Reading the interface of a minibinder against a Bradyrhizobium N-acetyltransferase

The target is an N-acetyltransferase from Bradyrhizobium, and the binder is a helical miniprotein of 79 residues.

Target sequence: MTQRRIIYGESADMCRWAAATIGAGGGFSSDAHAIGMEVDGEIVAVTVWNCFETHNCLMSIASDGSKRWMTREFLFRSFAYPYIQLGLPRTTTKSDERNLPSIRLAHHLGYREEGRLRKAAPGGRGDIVFGMLKEECRWIDRRFAEIAAKAEREVQNG

Starting binder: MMTPRERLEQLVREAESADDLSPEEARAMARRLIEAHRAVYGPEAVSELFEPGSDVEALVNQHLDPDEADELLAELAAE

Predicted starting complex, target first:
């Protein structure tokens, strides 16, 4: 049986893993907060939030290429932090315009393209700017909240 | 002569390597994954797919819209 655990309280380690995984040589800004998904003792994905503003933050999900991290619990926790705990009305994510897997993931999660930042990526490429409003996020609705609450109780009782 | 568990493991590997599927392809793959999961763990495992969290859940969520995933689970649970 595959063992899964969400890692909390280790933001510095998780941000280092995420930066190394996506090739962000300078790392994340000092305000970064992060959670990780551990599967069978290995980190397979990390969600990072940084650049917090009154109404927005950046959100990045780094993964090692594994597709085994996208449980409803992890998705709920990834989106509940900015939208519910912090009460933000929106989040922003960015993708290099040639990073098709990242672009497809953003659309799959429910992000919409809002603009392009010319020359913001290596080699003169642009970044695509995506946004999602709290009311557009399906990963925090009741069906996911209930699953995450049950999973939390099972961890505390186990 | 593949056992149900061996078939499930094969489908998990295929789904993990799949990329850029059309909506029709994604639904068909998710259906095969859930059916294989049911063959190993029994019919109650379909209605409980998301509760313990599994590789099949994660792969279904990776490829399908959550409304489509819930619709598919309801169809398979009724079989």
């Amino acid at each position: 049986m595959t063992q899964r655990r969400i890692i909390y309280g280790e933001s510095a380690d998780m941000c280092r893993w995420a930066a190394a995984t996506i090739g962000a040589g300078g790392g994340f800004s000092s305000d970064a907060h992060a959670i990780g998904m551990e599967v069978d003792g290995e980190i397979v994905a990390v969600t990072v939030w940084n650049c917090f503003e009154t109404h927005n933050c950046l959100m990045s999900i780094a993964s090692d290429g594994s597709k085994r991290w996208m449980t409803r619990e992890f998705l709920f926790r990834s989106f509940a932090y900015p939208y519910i705990q912090l009460g933000l009305p929106r989040t922003t994510t960015k993708s290099d315009e040639r990073n098709l897997p990242s672009i497809r993931l953003a659309h799959h999660l429910g992000y919409r393209e809002e603009g392009r930042l010319r020359k913001a990526a290596p080699g003169g490429r642009g970044d695509i700017v995506f946004g999602m409003l709290k009311e557009e996020c399906r990963w925090i609705d009741r069906r996911f909240a209930e699953i995450a609450a049950k999973a939390e109780r099972e961890v505390q009782n186990g | 002569m593949m056992t149900p568990r061996e078939r499930l493991e094969q489908l998990v590997r295929e789904a993990e390597s799949a990329d850029d599927l059309s909506p029709e392809e994604a639904r068909a793959m998710a259906r095969r994954l859930i059916e294989a999961h049911r063959a190993v763990y029994g019919p109650e495992a379909v209605s409980e797919l998301f509760e313990p969290g599994s590789d099949v859940e994660a792969l279904v969520n990776q490829h399908l819209d959550p409304d489509e995933a819930d619709e598919l689970l309801a169809e398979l649970a009724a079989e």

The binder's helix 4 lies along a target loop, with Glu57, Ala58, Leu59, Asn61 and Gln62 meeting the target's Lys67 through Arg72. Just beyond, binder Pro66 rests against target Arg138, Trp139 and Phe144, while binder Asp65, Asp67 and Asp70 form salt bridges among target Arg72, Arg138 and Arg143. From the binder's loops, Asp19, Glu51 and Asp55 pair with further basic groups, and Phe50 touches target Arg72 and Ile147.

All structures and binding effects here are computed, and none has been tested by experiment. Each step makes substitutions in the reference, the best design so far, and is compared with it.

Step 1. Valine 12 to alanine and alanine 58 to isoleucine are predicted to weaken the association with the target. Position 12 has no steady contact either way. Ile58 adds target Lys67 to the Arg68 and Met70 that alanine touches, but binder Phe50 loses its contacts and Ala18 its backbone hydrogen bond. The branched side chain may unsettle the fit, so the reference stands.

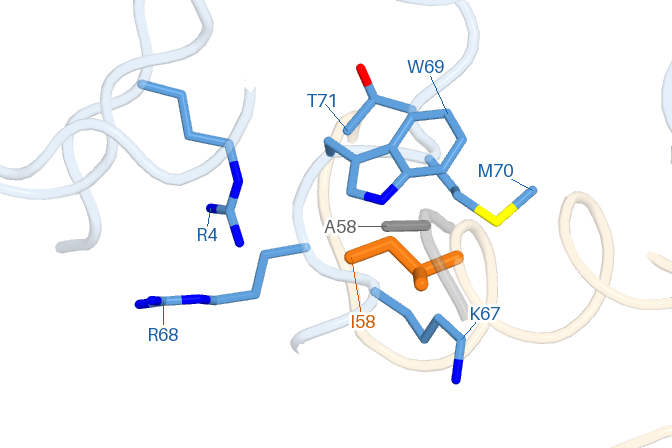
Alanine 58 to isoleucine near target Lys67, Arg68 and Met70, with the old side chain gray, the new one orange and target residues blue. Throughout, dashed lines are the polar contacts of just the one model drawn; some don't hold up in repeat predictions, and the text doesn't count them.

Step 2. After aspartate 20 to glutamate and glycine 53 to glutamine, the binder is expected to hold the target far more loosely. Asp20 lies against target Arg104, and Gly53 grazes target Arg4. The variant cannot be placed reliably; its loop may need glycine's backbone freedom, but the two effects are not separated.

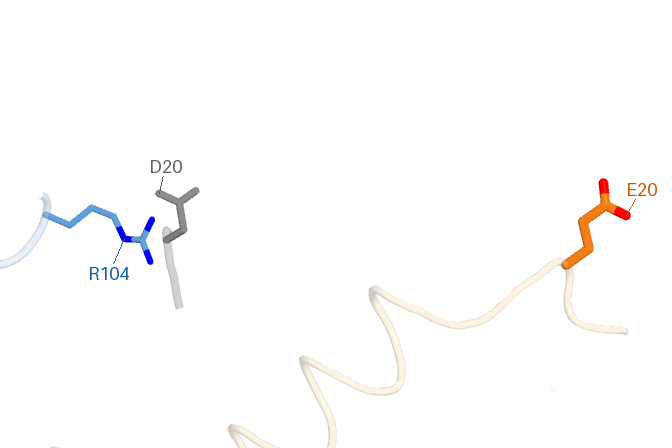
Aspartate 20 to glutamate beside target Arg104, laid onto the reference pose.

Step 3. Serine 54 to valine, alanine 58 to threonine and proline 66 to leucine likely disfavor complex formation strongly. No dependable pose emerges. Ser54 hardly meets the target, but Ala58 sits against its central loop and Pro66 against its aromatic patch. Proline often suits the start of a helix, so leucine may cost both shape and fit.

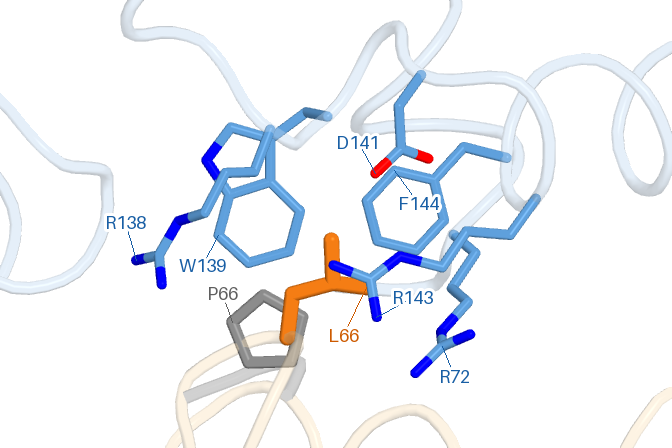
Proline 66 to leucine, overlaid on the reference pose near target Arg138, Trp139 and Phe144.

Step 4. Valine 12 to asparagine, phenylalanine 50 to tyrosine and aspartate 55 to glutamate weaken the predicted association. Tyrosine adds a hydroxyl to the ring that meets target Arg72 and Ile147, and glutamate lengthens the acid that pairs with target Arg4 and Arg68. Asn12 could act through the fold, but the pose is too uncertain to assign a cause.

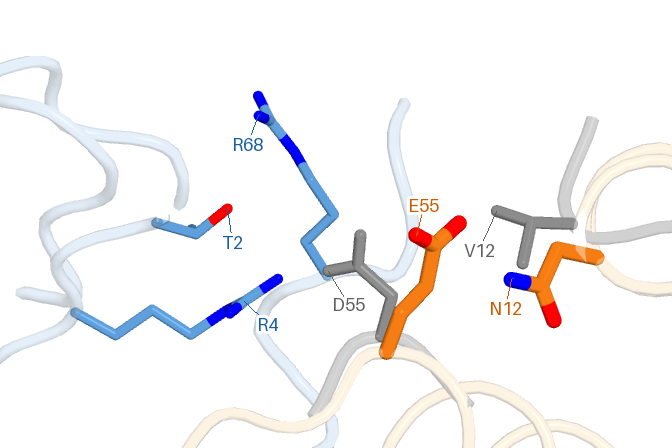
Aspartate 55 to glutamate and valine 12 to asparagine, with target Thr2, Arg4 and Arg68.

Step 5. With glutamate 57 to asparagine, alanine 58 to methionine and histidine 63 to asparagine, the modeled hold is much looser. His63 is marginal, whereas Glu57 touches target Thr71 and hydrogen-bonds to the backbone of target Arg72. A shorter, neutral asparagine might miss that bond, although no trustworthy pose is available to check.

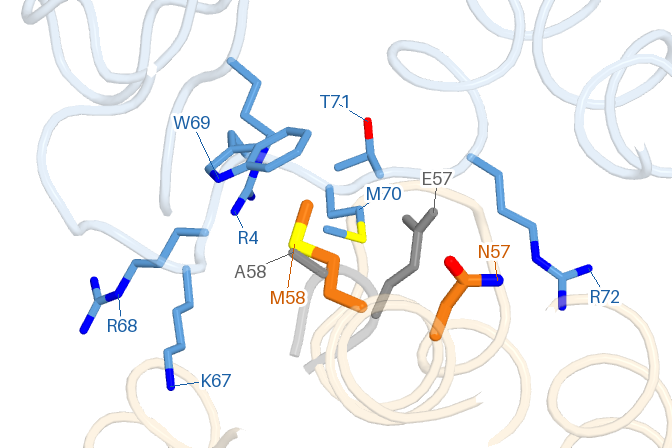
Alanine 58 to methionine and glutamate 57 to asparagine, laid onto the reference pose beside target Lys67 through Arg72.

Step 6. Glutamine 62 to glutamate and proline 66 to valine are predicted to work heavily against complex formation, and the binder finds no settled position. Gln62 lies on target Lys67 and Met70. A charge there might attract the lysine but sit poorly against the methionine, and the proline at the aromatic patch is again missing.

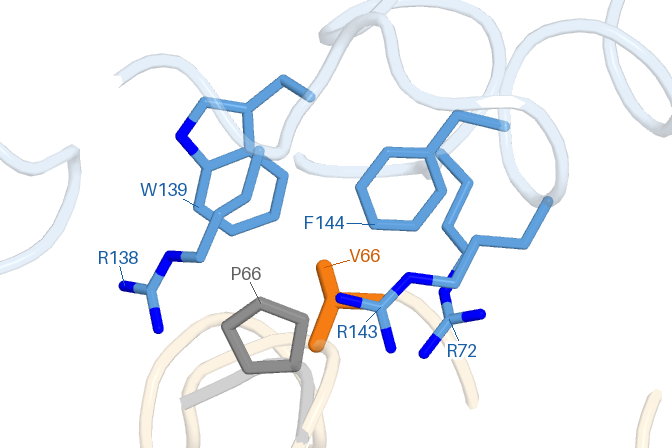
Proline 66 to valine near target Trp139 and Phe144, superposed on the reference pose.

Step 7. Aspartate 20 to asparagine, serine 54 to asparagine and leucine 59 to lysine strengthen the predicted association. Asn20 stays on target Arg104, and Asn54 remains peripheral. Where Leu59 leaned on target Lys67, Lys59 hydrogen-bonds to the backbone of target Ser66, which binder Glu16 now touches too. Exposed backbone may welcome a polar partner, but credit belongs to the group, and all three carry forward.

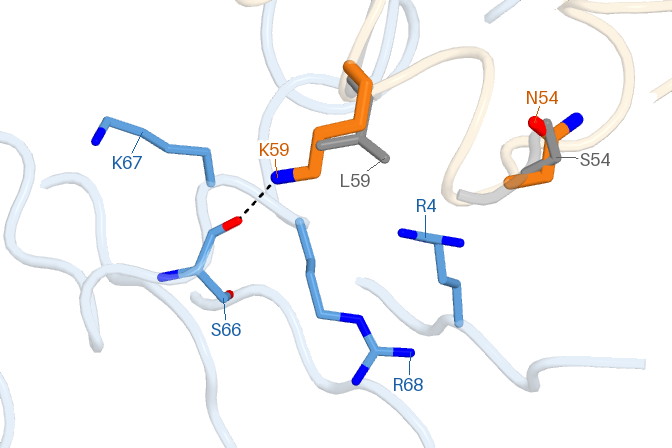
Leucine 59 to lysine and serine 54 to asparagine, with target Arg4, Ser66, Lys67 and Arg68.

Step 8. After alanine 58 to methionine and glutamine 62 to tyrosine, the binder is expected to hold on more tightly. Met58 extends alanine's reach to target Arg4 and Thr71. Tyr62 keeps glutamine's partners, target Lys67, Met70 and His108, while offering a broad ring. Binder Glu16 gains hydrogen bonds to target Lys67, though Lys59 loses its bond. This variant becomes the reference.

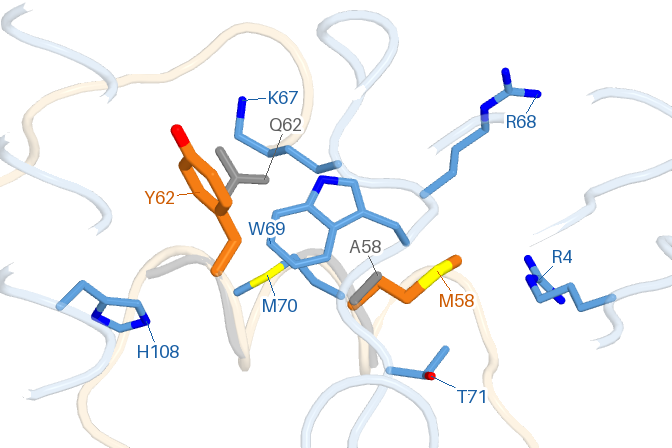
Alanine 58 to methionine and glutamine 62 to tyrosine, with target residues including Lys67, Met70 and His108.

Step 9. Glutamate 16 to aspartate, leucine 64 to lysine and alanine 69 to methionine likely make complex formation much less favorable. Aspartate may be too short for Glu16's hold on target Lys67. Leu64 and Ala69 only brush the target and might matter through the binder's fold. With no credible pose, these remain guesses.

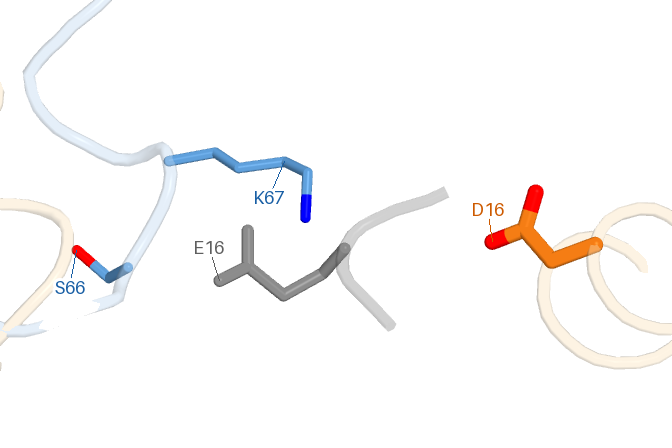
Glutamate 16 to aspartate beside target Ser66 and Lys67, laid onto the reference pose.

Step 10. Methionine 58 to alanine strengthens the modeled association. The side chain gives up target Arg4 and Thr71 but keeps Arg68 and Met70, and binder Lys59 gains a hydrogen bond to the target's Lys67 backbone as Glu16 loosens there. A methyl group perhaps lets the helix seat better. The reversal also points to Tyr62 as the source of the gain in step 8. Ala58 joins the reference.

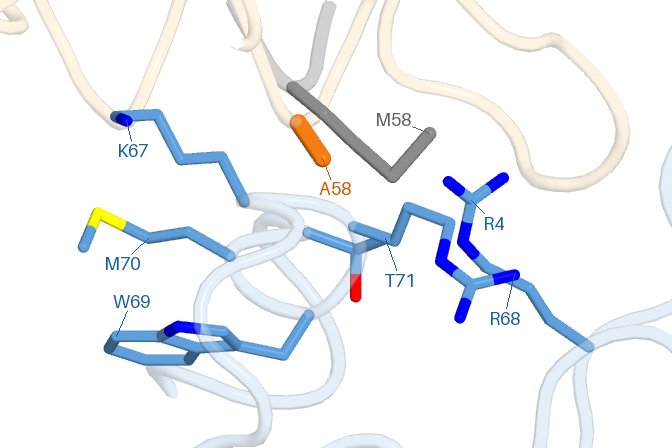
Methionine 58 to alanine beside target Arg4, Arg68, Met70 and Thr71.

Step 11. With phenylalanine 50 to leucine and tyrosine 62 to glutamate, the predicted hold is far looser, and the pose is unresolved. Two rings go at once, one from target Arg72 and one from target Lys67 and Met70. Either loss could matter.

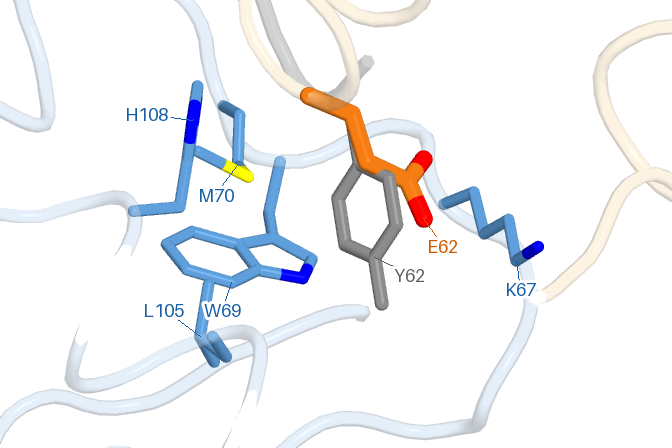
Tyrosine 62 to glutamate, with target Lys67, Met70, Leu105 and His108.

Step 12. Aspartate 70 to arginine likely disfavors the complex severely. Asp70 bridges target Arg72 and Arg143, whereas Arg70 makes no lasting contact. The binder shifts, losing contacts at its Asn20, Glu51 and Glu57. This lone substitution suggests that the arginine pair needs a negative partner.

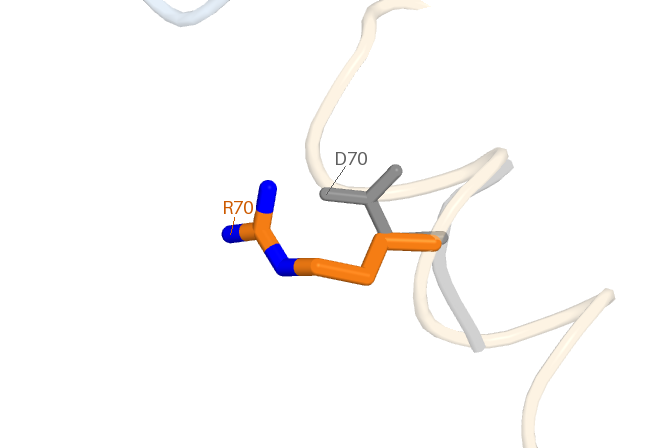
Aspartate 70 to arginine, with the old binder laid onto the new pose and no target residue near enough to draw.

Step 13. Aspartate 55 to threonine and aspartate 70 to tryptophan greatly weaken the predicted association. Asp55, which in this reference hydrogen-bonds to target Thr2, gives way to a threonine that merely skims target Arg4. Trp70 lies against target Arg143 but cannot form salt bridges, and the pose shifts. Bulk appears a poor replacement for charge, though both substitutions may contribute.

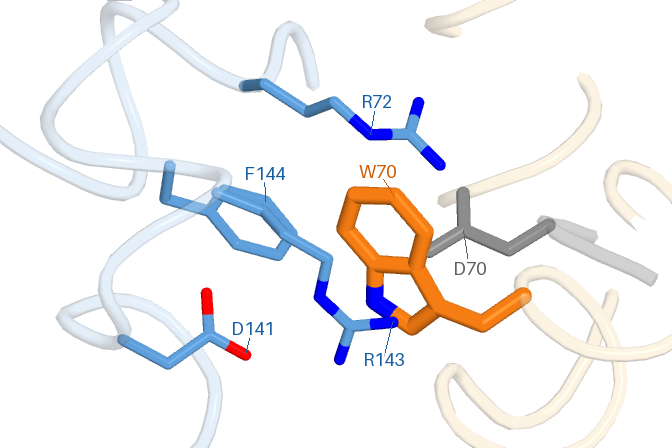
Aspartate 70 to tryptophan near target Arg72 and Arg143.

Step 14. After alanine 18 to leucine, alanine 58 to threonine and leucine 64 to proline, the binder is expected to hold on much more loosely. Ala18 bonds to target Lys67 through its backbone, so a larger side chain offers no obvious gain. Threonine may crowd position 58, and proline may strain the loop after helix 4. The binder's placement is too doubtful to decide.

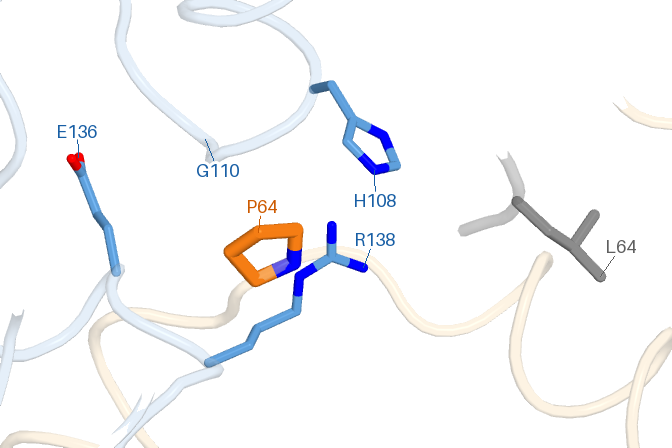
Leucine 64 to proline near target His108 and Arg138, overlaid on the reference pose.

Step 15. Alanine 18 to phenylalanine, leucine 64 to phenylalanine and aspartate 65 to glutamate likely hinder complex formation greatly. Large rings enter loops beside target Lys67 and His108, and the acid paired with target Arg138 grows longer. Crowding or a misplaced charge could be responsible, but no reliable pose shows which.

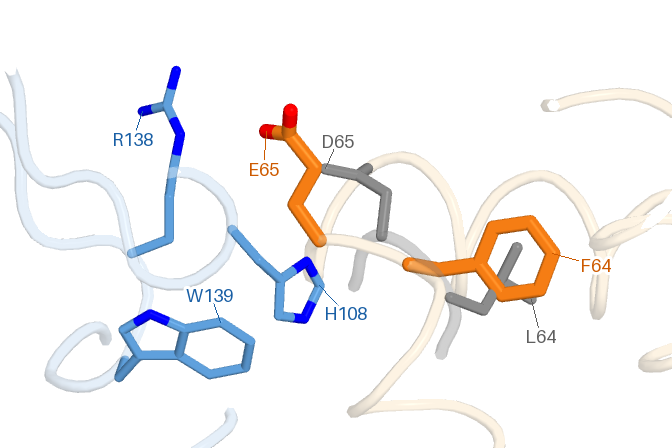
Aspartate 65 to glutamate and leucine 64 to phenylalanine, with target His108, Arg138 and Trp139.

Step 16. Phenylalanine 50 to leucine, alone, sharply weakens the modeled association. Phe50 rests on target Arg72, whereas leucine scarcely reaches it, and binder Glu51 comes near the like charge of target Glu154. A flat ring probably suits arginine better than an aliphatic branch does. This substitution could by itself account for step 11.

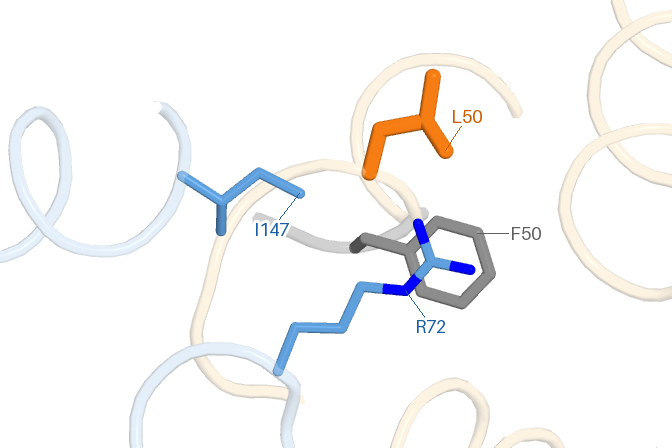
Phenylalanine 50 to leucine beside target Arg72 and Ile147.

Step 17. With asparagine 20 to tyrosine and asparagine 61 to leucine, the predicted hold is far looser. Tyr20 still meets target Arg104. Leu61 spreads onto target Thr71 and Arg72 but forfeits asparagine's hydrogen bond to the backbone of target Met70. Covering a polar backbone group without satisfying it is a plausible cost, though not an isolated one.

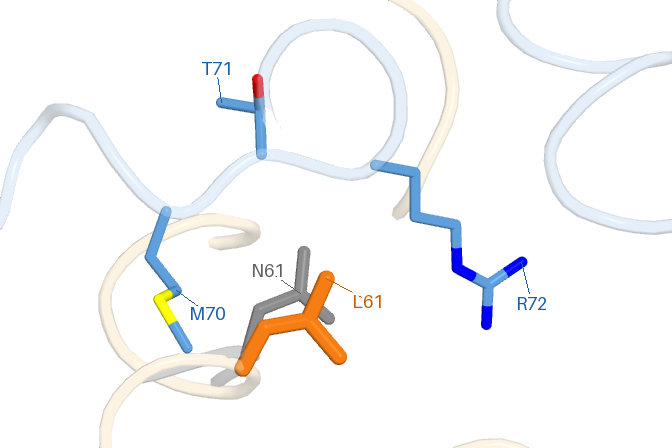
Asparagine 61 to leucine against target Met70, Thr71 and Arg72.

Step 18. Asparagine 20 to phenylalanine and tyrosine 62 to leucine likely disfavor complex formation by a wide margin, leaving no convincing pose. A ring again replaces the small polar group at target Arg104, while the ring over target Lys67 and Met70 disappears. Their shares of the loss are unknown.

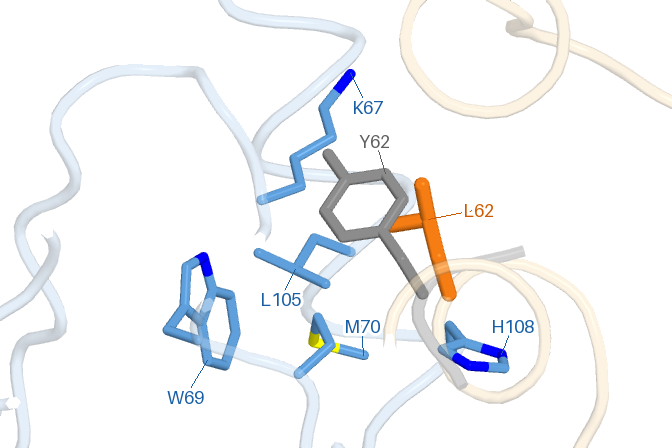
Tyrosine 62 to leucine near target Lys67, Met70 and His108.

Step 19. Alanine 15 to serine, aspartate 67 to glutamate and aspartate 70 to arginine markedly weaken the predicted association, and the pose is again uncertain. Ala15 is peripheral, and Glu67 keeps the charge that pairs with target Arg138 and Arg143. The reversed charge at position 70 may suffice as an explanation, given step 12.

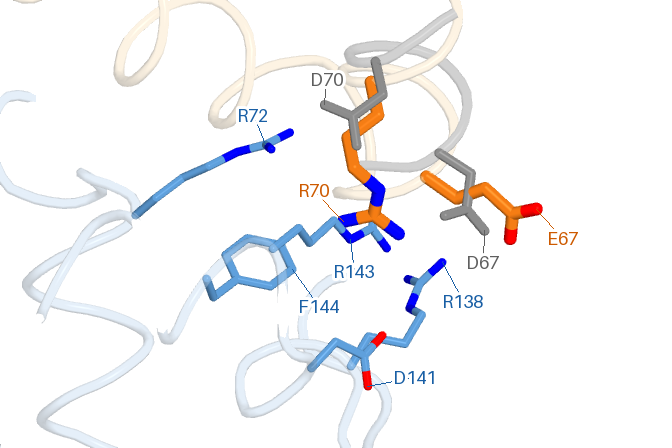
Aspartate 67 to glutamate and aspartate 70 to arginine, laid onto the reference pose near target Arg72, Arg138 and Arg143.

The best design is the reference from step 10, which differs from the start at Asn20, Asn54, Lys59 and Tyr62. It is predicted to bind far better than the start, and its interface is modeled with confidence.

Final binder: MMTPRERLEQLVREAESADNLSPEEARAMARRLIEAHRAVYGPEAVSELFEPGNDVEAKVNYHLDPDEADELLAELAAE

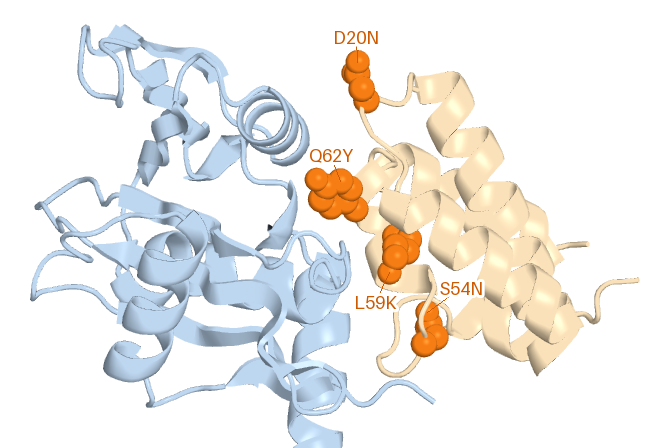
The final complex, with the target pale blue, the binder pale orange and side chains that differ from the start as orange spheres.

Against this target, the predictions favor acids facing the arginine cluster and a close fit along the central loop. The clearest evidence supports the binder's Asp70 between target Arg72 and Arg143, Phe50 on target Arg72, Tyr62 over target Lys67 and Met70, and a small Ala58 against target Arg68 and Met70.

Evidence from combined substitutions is less direct. It favors keeping binder Glu57, Lys59 and Asn61 as hydrogen-bonding partners for the target backbone, Pro66 at target Trp139, Asp65 and Asp67 at target Arg138, and a small polar residue at position 20.

The predictions argue against a positive charge at binder position 70 and leucine at 50. More tentatively, they discourage bulk at 58, rings at 20, and nonpolar replacements for groups that form hydrogen bonds or salt bridges. A side chain that touches more of this target does not necessarily improve predicted binding.